The target was a cupin type-2 domain-containing protein from Agromyces.

Target sequence: MADATHTVIATDLAALLDALPIEPGAVRSTRIHKGPGASVVRLSMDAGTVMKEHLAQAPLLVSVLDGRVALEVGGERIDLRSGGVIHIGARVPHAVEAINPSHLLLTVGERTPTAPDAAR

Starting minibinder: GLKTITVSSKEEAKKIVKEYVEKGYDVAVYKDKNGKWNIVIAEKIGDTVTISAKDEIYKFYFDNFYFL

A model of the two together, with the target as the first chain:
């Protein structure tokens, strides 16, 4: 494929939210962009749902598009609401609970290069 | 489309997750009410995975992701 200089992933918030409605009692996920340098994933989580502790090999930004979540990371519980953003480093364990029905956008970077003698 | 693999142990689930994530698939993992581990594999970009809160939901995994 030809190399595009840009890709419109979403034109506005309503489009993002409407594409992945909250389902009662559920967590839903869709990858909406996979490109060089970054991937973009949408999550919708009904209130009270929990994603148990896990990690990624790449750093990520967790953005709250609408709602309220508690993020467990580094021994802290961090309350994020609409417009809130957190950066989570590569290989850092974390868990997410939706306090309210919540829409999240995950921007996933590329795997962090390992320093020559850091993880051998 | 979506494909689901069910195994009895967390360690078996971790191996399957590693295999499919390394091949470039998106996966979701949950532990059902019977204690079985389920790996849901999203075969195409845009496939939506939906998991019930009655299960223990482990994050949706994307390229280079693993669960603990």
């Amino acid at each position: 494929m030809a190399d595009a200089t840009h890709t419109v992933i979403a034109t506005d918030l309503a489009a993002l939210l409407d594409a992945l409605p909250i389902e009662p009692g559920a967590v839903r996920s869709t990858r909406i962009h996979k490109g060089p340098g970054a991937s973009v994933v949408r999550l919708s989580m009904d209130a009270g749902t929990v994603m148990k502790e896990h990690l990624a090999q790449a750093p990520l930004l967790v953005s709250v598009l609408d709602g309220r979540v508690a993020l467990e990371v580094g021994g802290e519980r961090i309350d994020l609401r609409s417009g809130g953003v957190i950066h989570i480093g590569a290989r850092v364990p974390h868990a997410v609970e939706a306090i309210n029905p919540s829409h999240l956008l995950l921007t996933v970077g590329e795997r962090t290069p390992t320093a020559p003698d850091a993880a051998r | 489309g979506l494909k689901t693999i069910t195994v009895s142990s967390k360690e078996e689930a971790k191996k399957i997750v590693k295999e499919y994530v390394e091949k470039g698939y998106d996966v979701a993992v949950y532990k059902d009410k019977n204690g079985k581990w389920n790996i849901v594999i999203a075969e195409k970009i845009g496939d939506t995975v939906t998991i019930s809160a009655k299960d223990e939901i482990y994050k949706f995994y994307f390229d280079n992701f693993y669960f603990l």

All structures and binding effects described here were predicted by computer, not measured in a laboratory.

## Mutant 1

The binder mutations were G to A at position 46, I to A at 51 and L to E at 68. G46 and I51 had made backbone hydrogen bonds with target R31 and V27, while L68 lay against target E53, L55 and P93. Predicted binding was greatly reduced, leaving the starting design as the incumbent. No reliable pose emerged to explain why.

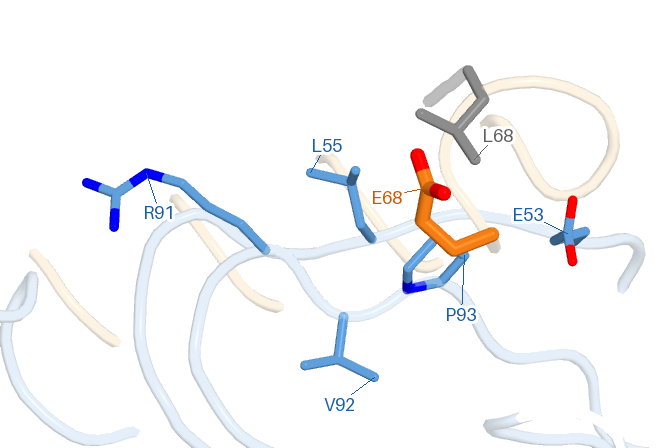
L to E at position 68, overlaid on the earlier pose near target E53, L55 and P93 (old side chain gray, new orange, target blue). Throughout, dashed lines are the polar contacts of just the one model drawn; some don't hold up in repeat predictions, and the text doesn't count them.

## Mutant 2

Next came T to I at position 48, D to Y at 63 and N to D at 64. T48 had contacted target R28 and T30, D63 had salt-bridged target K34, and N64 had hydrogen-bonded target Q57. Predicted binding was essentially unchanged, and the incumbent stayed. D64 kept the backbone bond, while I48 and Y63 met target L20 and K34, perhaps offsetting lost polar interactions.

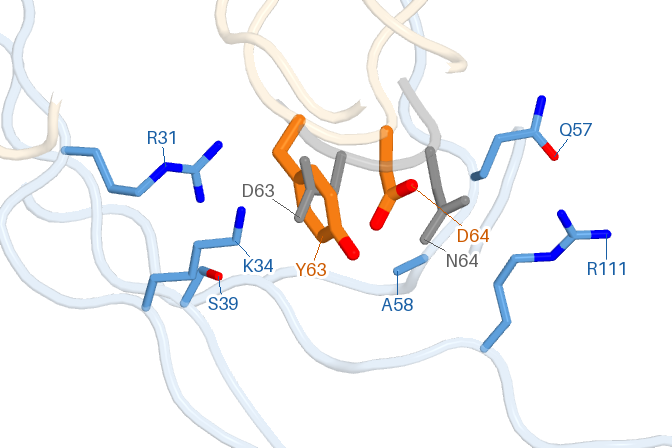
N to D at position 64 and D to Y at 63, near target K34 and Q57.

## Mutant 3

T to Y at position 48, Y to K at 58 and N to T at 64 replaced residues touching target R28 and T30, K52, and Q57, respectively. This mutant underperformed in silico. Y48 added target L20 and T64 met target A56, but K58 made no lasting contact. Binder I57 also lost its backbone bond to target K52, possibly because the lysines repelled each other.

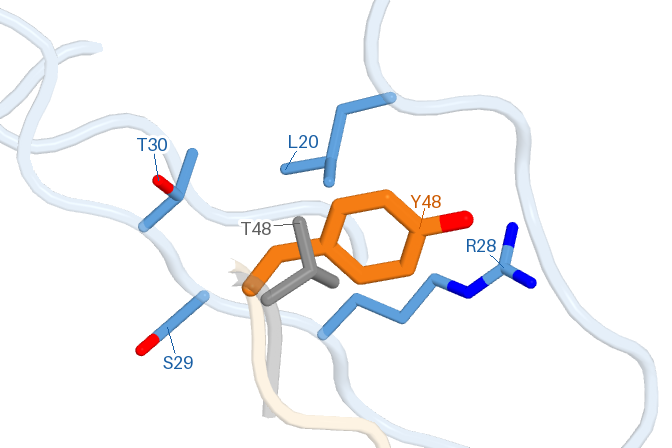
T to Y at position 48, with target L20, R28 and T30.

## Mutant 4

This combined I to G at position 51 with F to L at both 62 and 67. I51 had paired with target V27, F62 had rested on target R31 and V41, and F67 had grazed target H54. It was predicted to bind more weakly. G51 kept the pairing, but neither leucine held a contact, suggesting a cost from lost aromatic packing or a floppier strand.

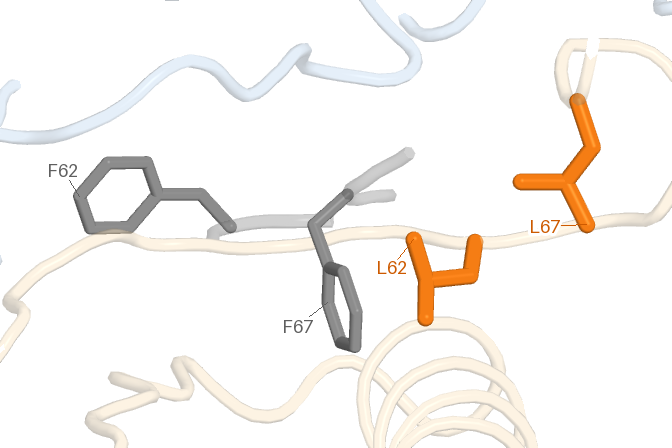
F to L at positions 62 and 67, with the old binder overlaid on the new pose.

## Mutant 5

The mutations were D to Y at position 55, K to G at 59 and F to E at 65. D55 had lacked a stable partner, whereas K59 and F65 had leaned on target H54 and A56. Predicted binding improved, and all three were carried forward in the new incumbent. The contacts did not explain the gain: G59 only brushed target M51 and H54, and neither Y55 nor E65 engaged consistently.

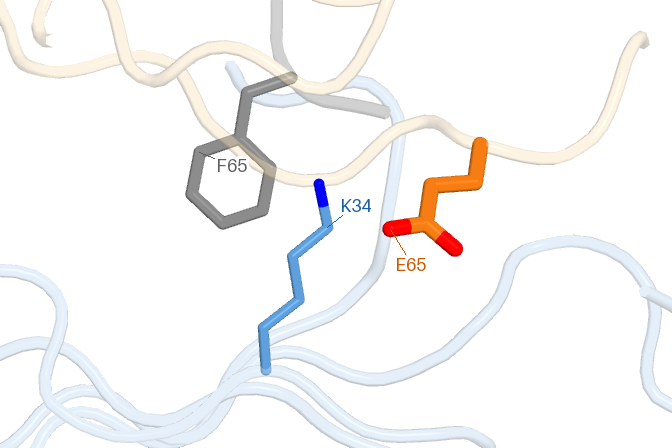
F to E at position 65, with target K34 and the old binder overlaid on the new pose.

## Mutant 6

V to L at position 49 accompanied Y to L at 58 and Y to E at 66. V49 had paired with target S29, Y58 had contacted target K52 and H54, and Y66 had no steady partner. The set was expected to reduce affinity. L49 kept the pairing, but L58 scarcely reached target K52 and binder I57 lost its bond there, suggesting that the tyrosine supported this strand.

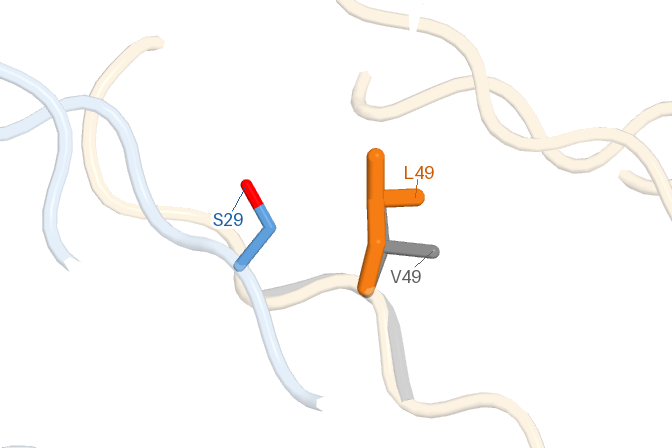
V to L at position 49, beside target S29.

## Mutant 7

Here I to V at position 45 joined V to A at 49 and I to T at 51. I45 had covered target R31, I32 and H33, while the others paired with target S29 and V27. A much weaker binder was expected. V45 moved to target K34 and both backbone pairings survived, so lost hydrophobic bulk may have mattered.

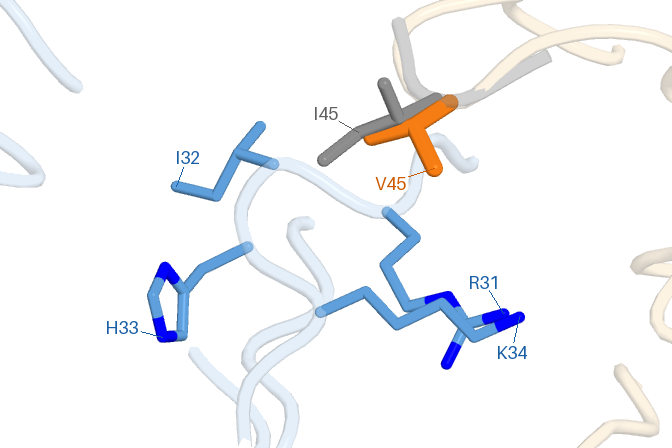
I to V at position 45, with target R31 through K34.

## Mutant 8

This mutant carried D to T at position 47, F to K at 60 and N to L at 64. D47 and N64 had made only glancing contacts, but F60 had nestled among target V27, S29, L43 and M51. Predicted binding was reduced. K60 traded that patch for target L106, and L64 had no stable partner. A charge probably suited the largely nonpolar patch poorly.

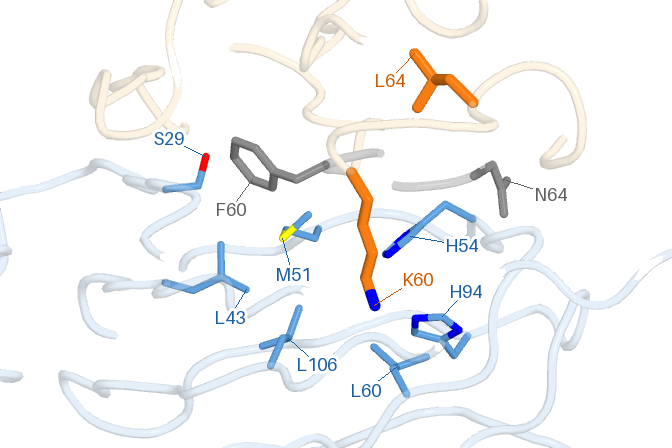
F to K at position 60 and N to L at 64, with target L43, M51 and L106.

## Mutant 9

The mutations were Y to E at position 58, F to Y at 60 and F to L at 62. Y58 had contacted target K52 and H54, F60 the nonpolar patch, and F62 target R31, V41 and V108. The mutant underperformed the incumbent in silico. E58 salt-bridged target K52, but binder I57 lost its backbone bond. Y60 hydrogen-bonded target V27 while losing target L43, and L62 made only faint contacts. New polar bonds apparently could not replace the packing.

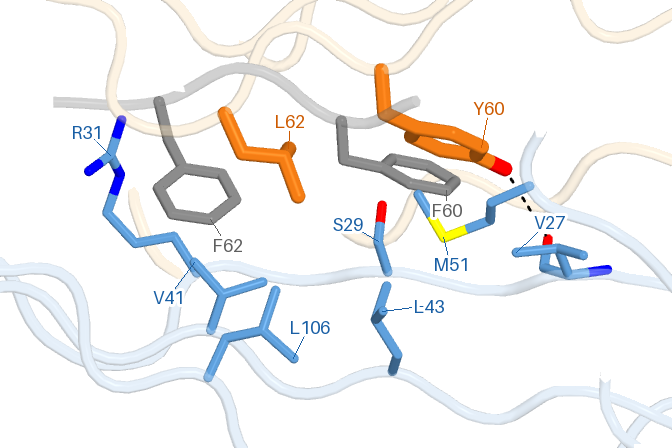
F to Y at position 60 and F to L at 62, with target V27, V41 and L43.

## Mutant 10

D to Q at position 26 came with E to L at 65 and Y to K at 66. Only D26 had a steady partner, its salt bridge to target R31. Weaker binding was predicted. Q26 hydrogen-bonded target S29, while L65 and K66 reached target A56 and Q57. Losing the salt bridge may have outweighed these gains.

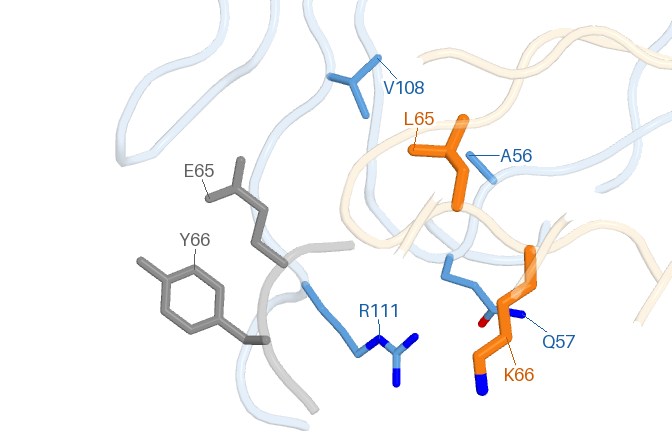
E to L at position 65 and Y to K at 66, overlaid near target A56 and Q57.

## Mutant 11

This combined I to V at position 16, I to P at 45 and V to L at 49. Helix residue I16 had no regular target contact, I45 had covered target R31 through H33, and V49 had paired with target S29. The mutant was predicted to bind much more tightly and became the incumbent. V16 remained unengaged, P45 merely grazed target R31, and L49 kept the pairing, so these contacts offered no explanation. Proline may have stiffened the loop, but no mutation was isolated, and L49 had also appeared in mutant 6.

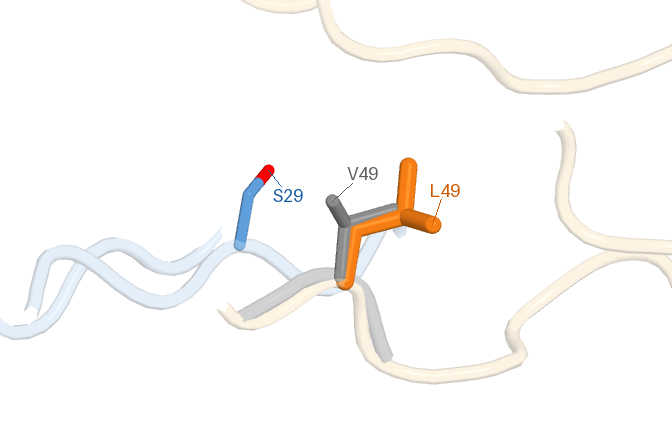
V to L at position 49, next to target S29.

## Mutant 12

Next were T to S at position 48, E to Q at 56 and Y to Q at 58. T48 had touched target L20 and R28 and hydrogen-bonded target T30; the others had lain against target K52. Predicted binding fell sharply. All three replacements made only marginal contacts, suggesting that both binding strands had loosened.

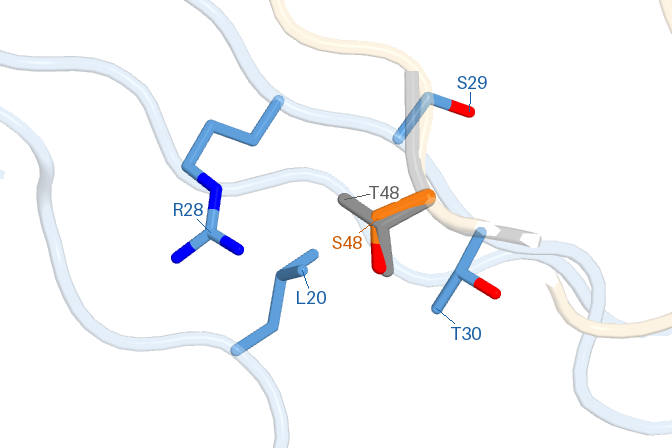
T to S at position 48, with target L20, R28 and T30.

## Mutant 13

I to S at position 51 joined G to M at 59 and F to M at 60. I51 had paired with target V27, G59 had skimmed target M51 and H54, and F60 had filled the nonpolar patch. These mutations were expected to reduce affinity greatly. The pose was too uncertain to interpret, though losing the isoleucine and the aromatic ring together was a plausible cause.

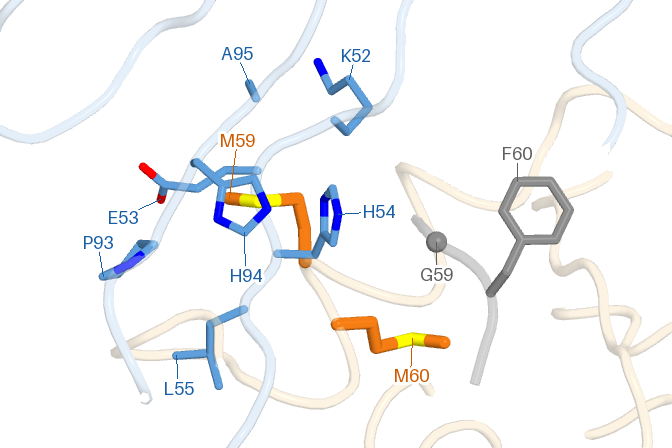
F to M at position 60 and G to M at 59, overlaid on the earlier pose near target K52 through L55.

## Mutant 14

The mutations were L to Y at position 49, A to F at 53 and E to D at 65. L49 and A53 had paired with target S29 and G25. In this incumbent, E65 hydrogen-bonded the backbone of target Q57 and A58. The mutant underperformed badly in silico. Y49 lost its pairing, F53 paired with target V27, and binder I51 moved to target S29, suggesting that bulky residues had pushed the strand out of register. D65 lost the bond to target A58.

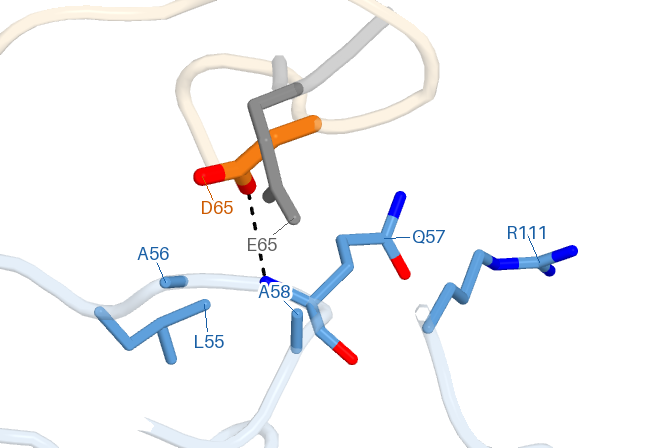
E to D at position 65, with target A56, Q57 and A58.

## Mutant 15

L to V at position 49, G to F at 59 and E to F at 65 altered residues near target S29, H54 and the A56 to A58 loop, respectively. The mutant was predicted to bind more weakly. V49 stayed paired and F59 settled against target H54, but F65 barely reached the loop. Losing glutamate's hydrogen bonds probably contributed.

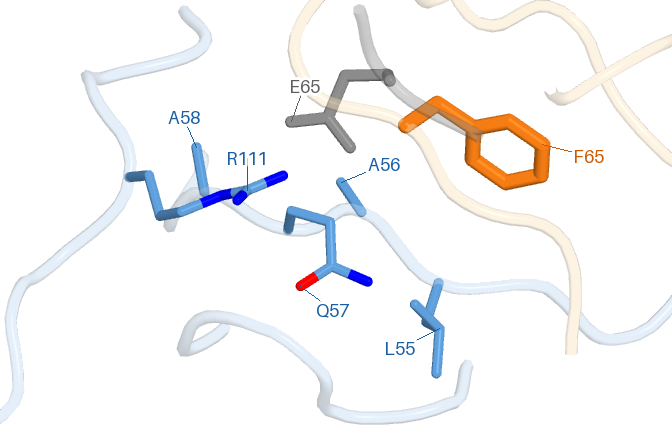
E to F at position 65, with target A56, Q57 and A58.

## Mutant 16

This mutant had I to Y at position 57, Y to S at 66 and L to M at 68. I57 had touched target V27 and paired with target K52. L68 had rested on target L55 and Q57, which Y66 only brushed. Predicted binding was reduced. The pose shifted, Y57 only grazed target K52, and S66 and M68 lacked stable contacts. Tyrosine may have been too large for position 57.

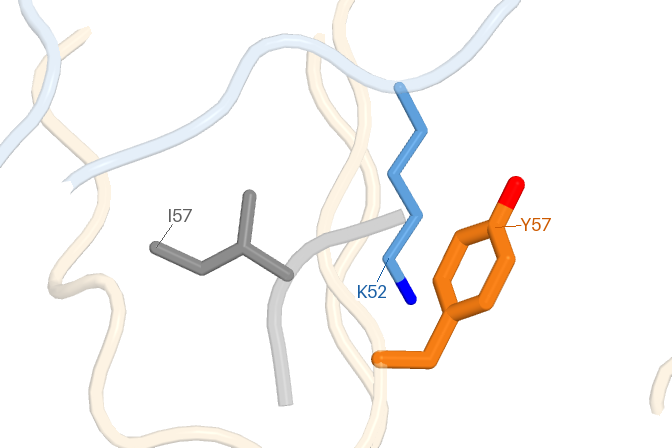
I to Y at position 57, near target K52, with the old binder overlaid on the new pose.

## Mutant 17

L to V at position 49 accompanied S to T at 52 and E to D at 65. L49 had paired with target S29, S52 had skimmed target G25 and A26, and E65 had bonded target Q57 and A58. The result was expected to be a far weaker binder. V49 and T52 preserved their contacts, while the shorter D65 missed target A58. That loss may have contributed, but hardly explained so large a drop.

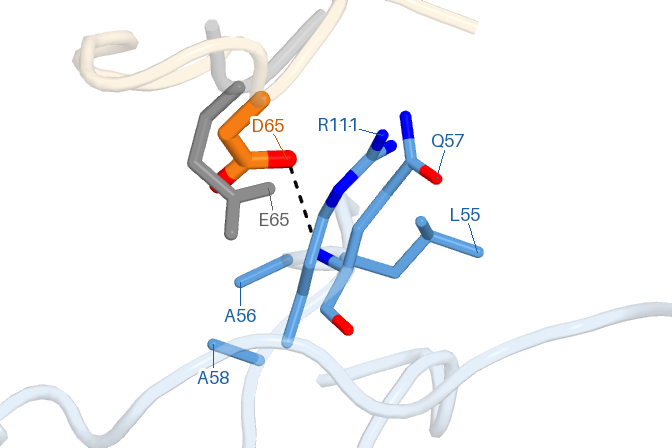
E to D at position 65, beside target Q57 and A58.

## Mutant 18

The mutations were L to S at position 49, I to Y at 51 and F to S at 60. L49 and I51 had paired with target S29 and V27, and F60 had occupied the nonpolar patch. Predicted binding was greatly reduced. The binder shifted, with S49 bonding target T30, Y51 pairing with target S29, and S60 left unengaged. The strand had apparently slipped while also losing a nearby anchor.

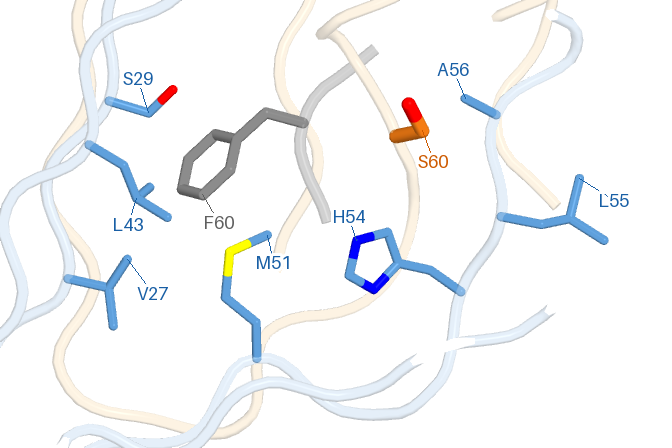
F to S at position 60, with target V27, S29, L43 and M51.

## What the predictions favored

The best design was mutant 11, which also retained the mutations of mutant 5. It was predicted to bind much more tightly than the start, with a confidently modelled interface.

Final sequence: GLKTITVSSKEEAKKVVKEYVEKGYDVAVYKDKNGKWNIVIAEKPGDTLTISAKYEIYGFYFDNEYFL

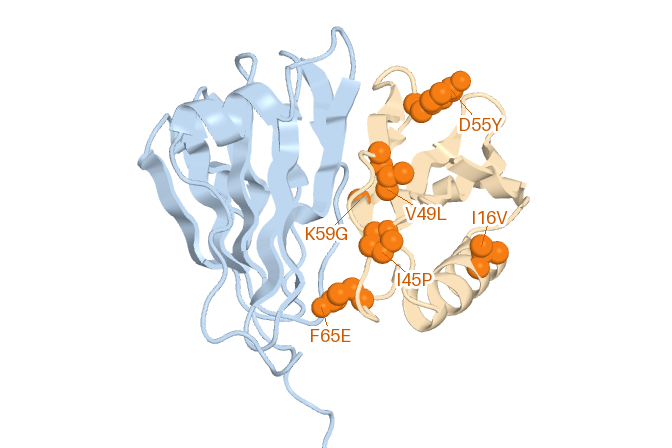
The final complex, with the target pale blue, the binder pale orange and side chains differing from the start as orange spheres.

Because mutations came in groups, preferences at single positions remained inferences. The predictions favored a binder strand pairing through positions 49, 51 and 53 with target S29, V27 and G25, using leucine, isoleucine and a small alanine. They also favored phenylalanine at 60 for target V27, L43 and M51, another at 62 for target R31 and V41, and binder I57 and Y58 alongside target K52.

Around that core, the preferred polar contacts were binder D26 with target R31, T48 with target T30, and E65, long enough to reach the backbone of target Q57 and A58. Proline at 45 and glycine at 59 were accommodated despite little contact. The predictions argued against replacing I51, putting small or polar residues at 60, removing the rings at 58 or 62, shortening E65, and crowding positions 49, 53 or 57 with aromatics.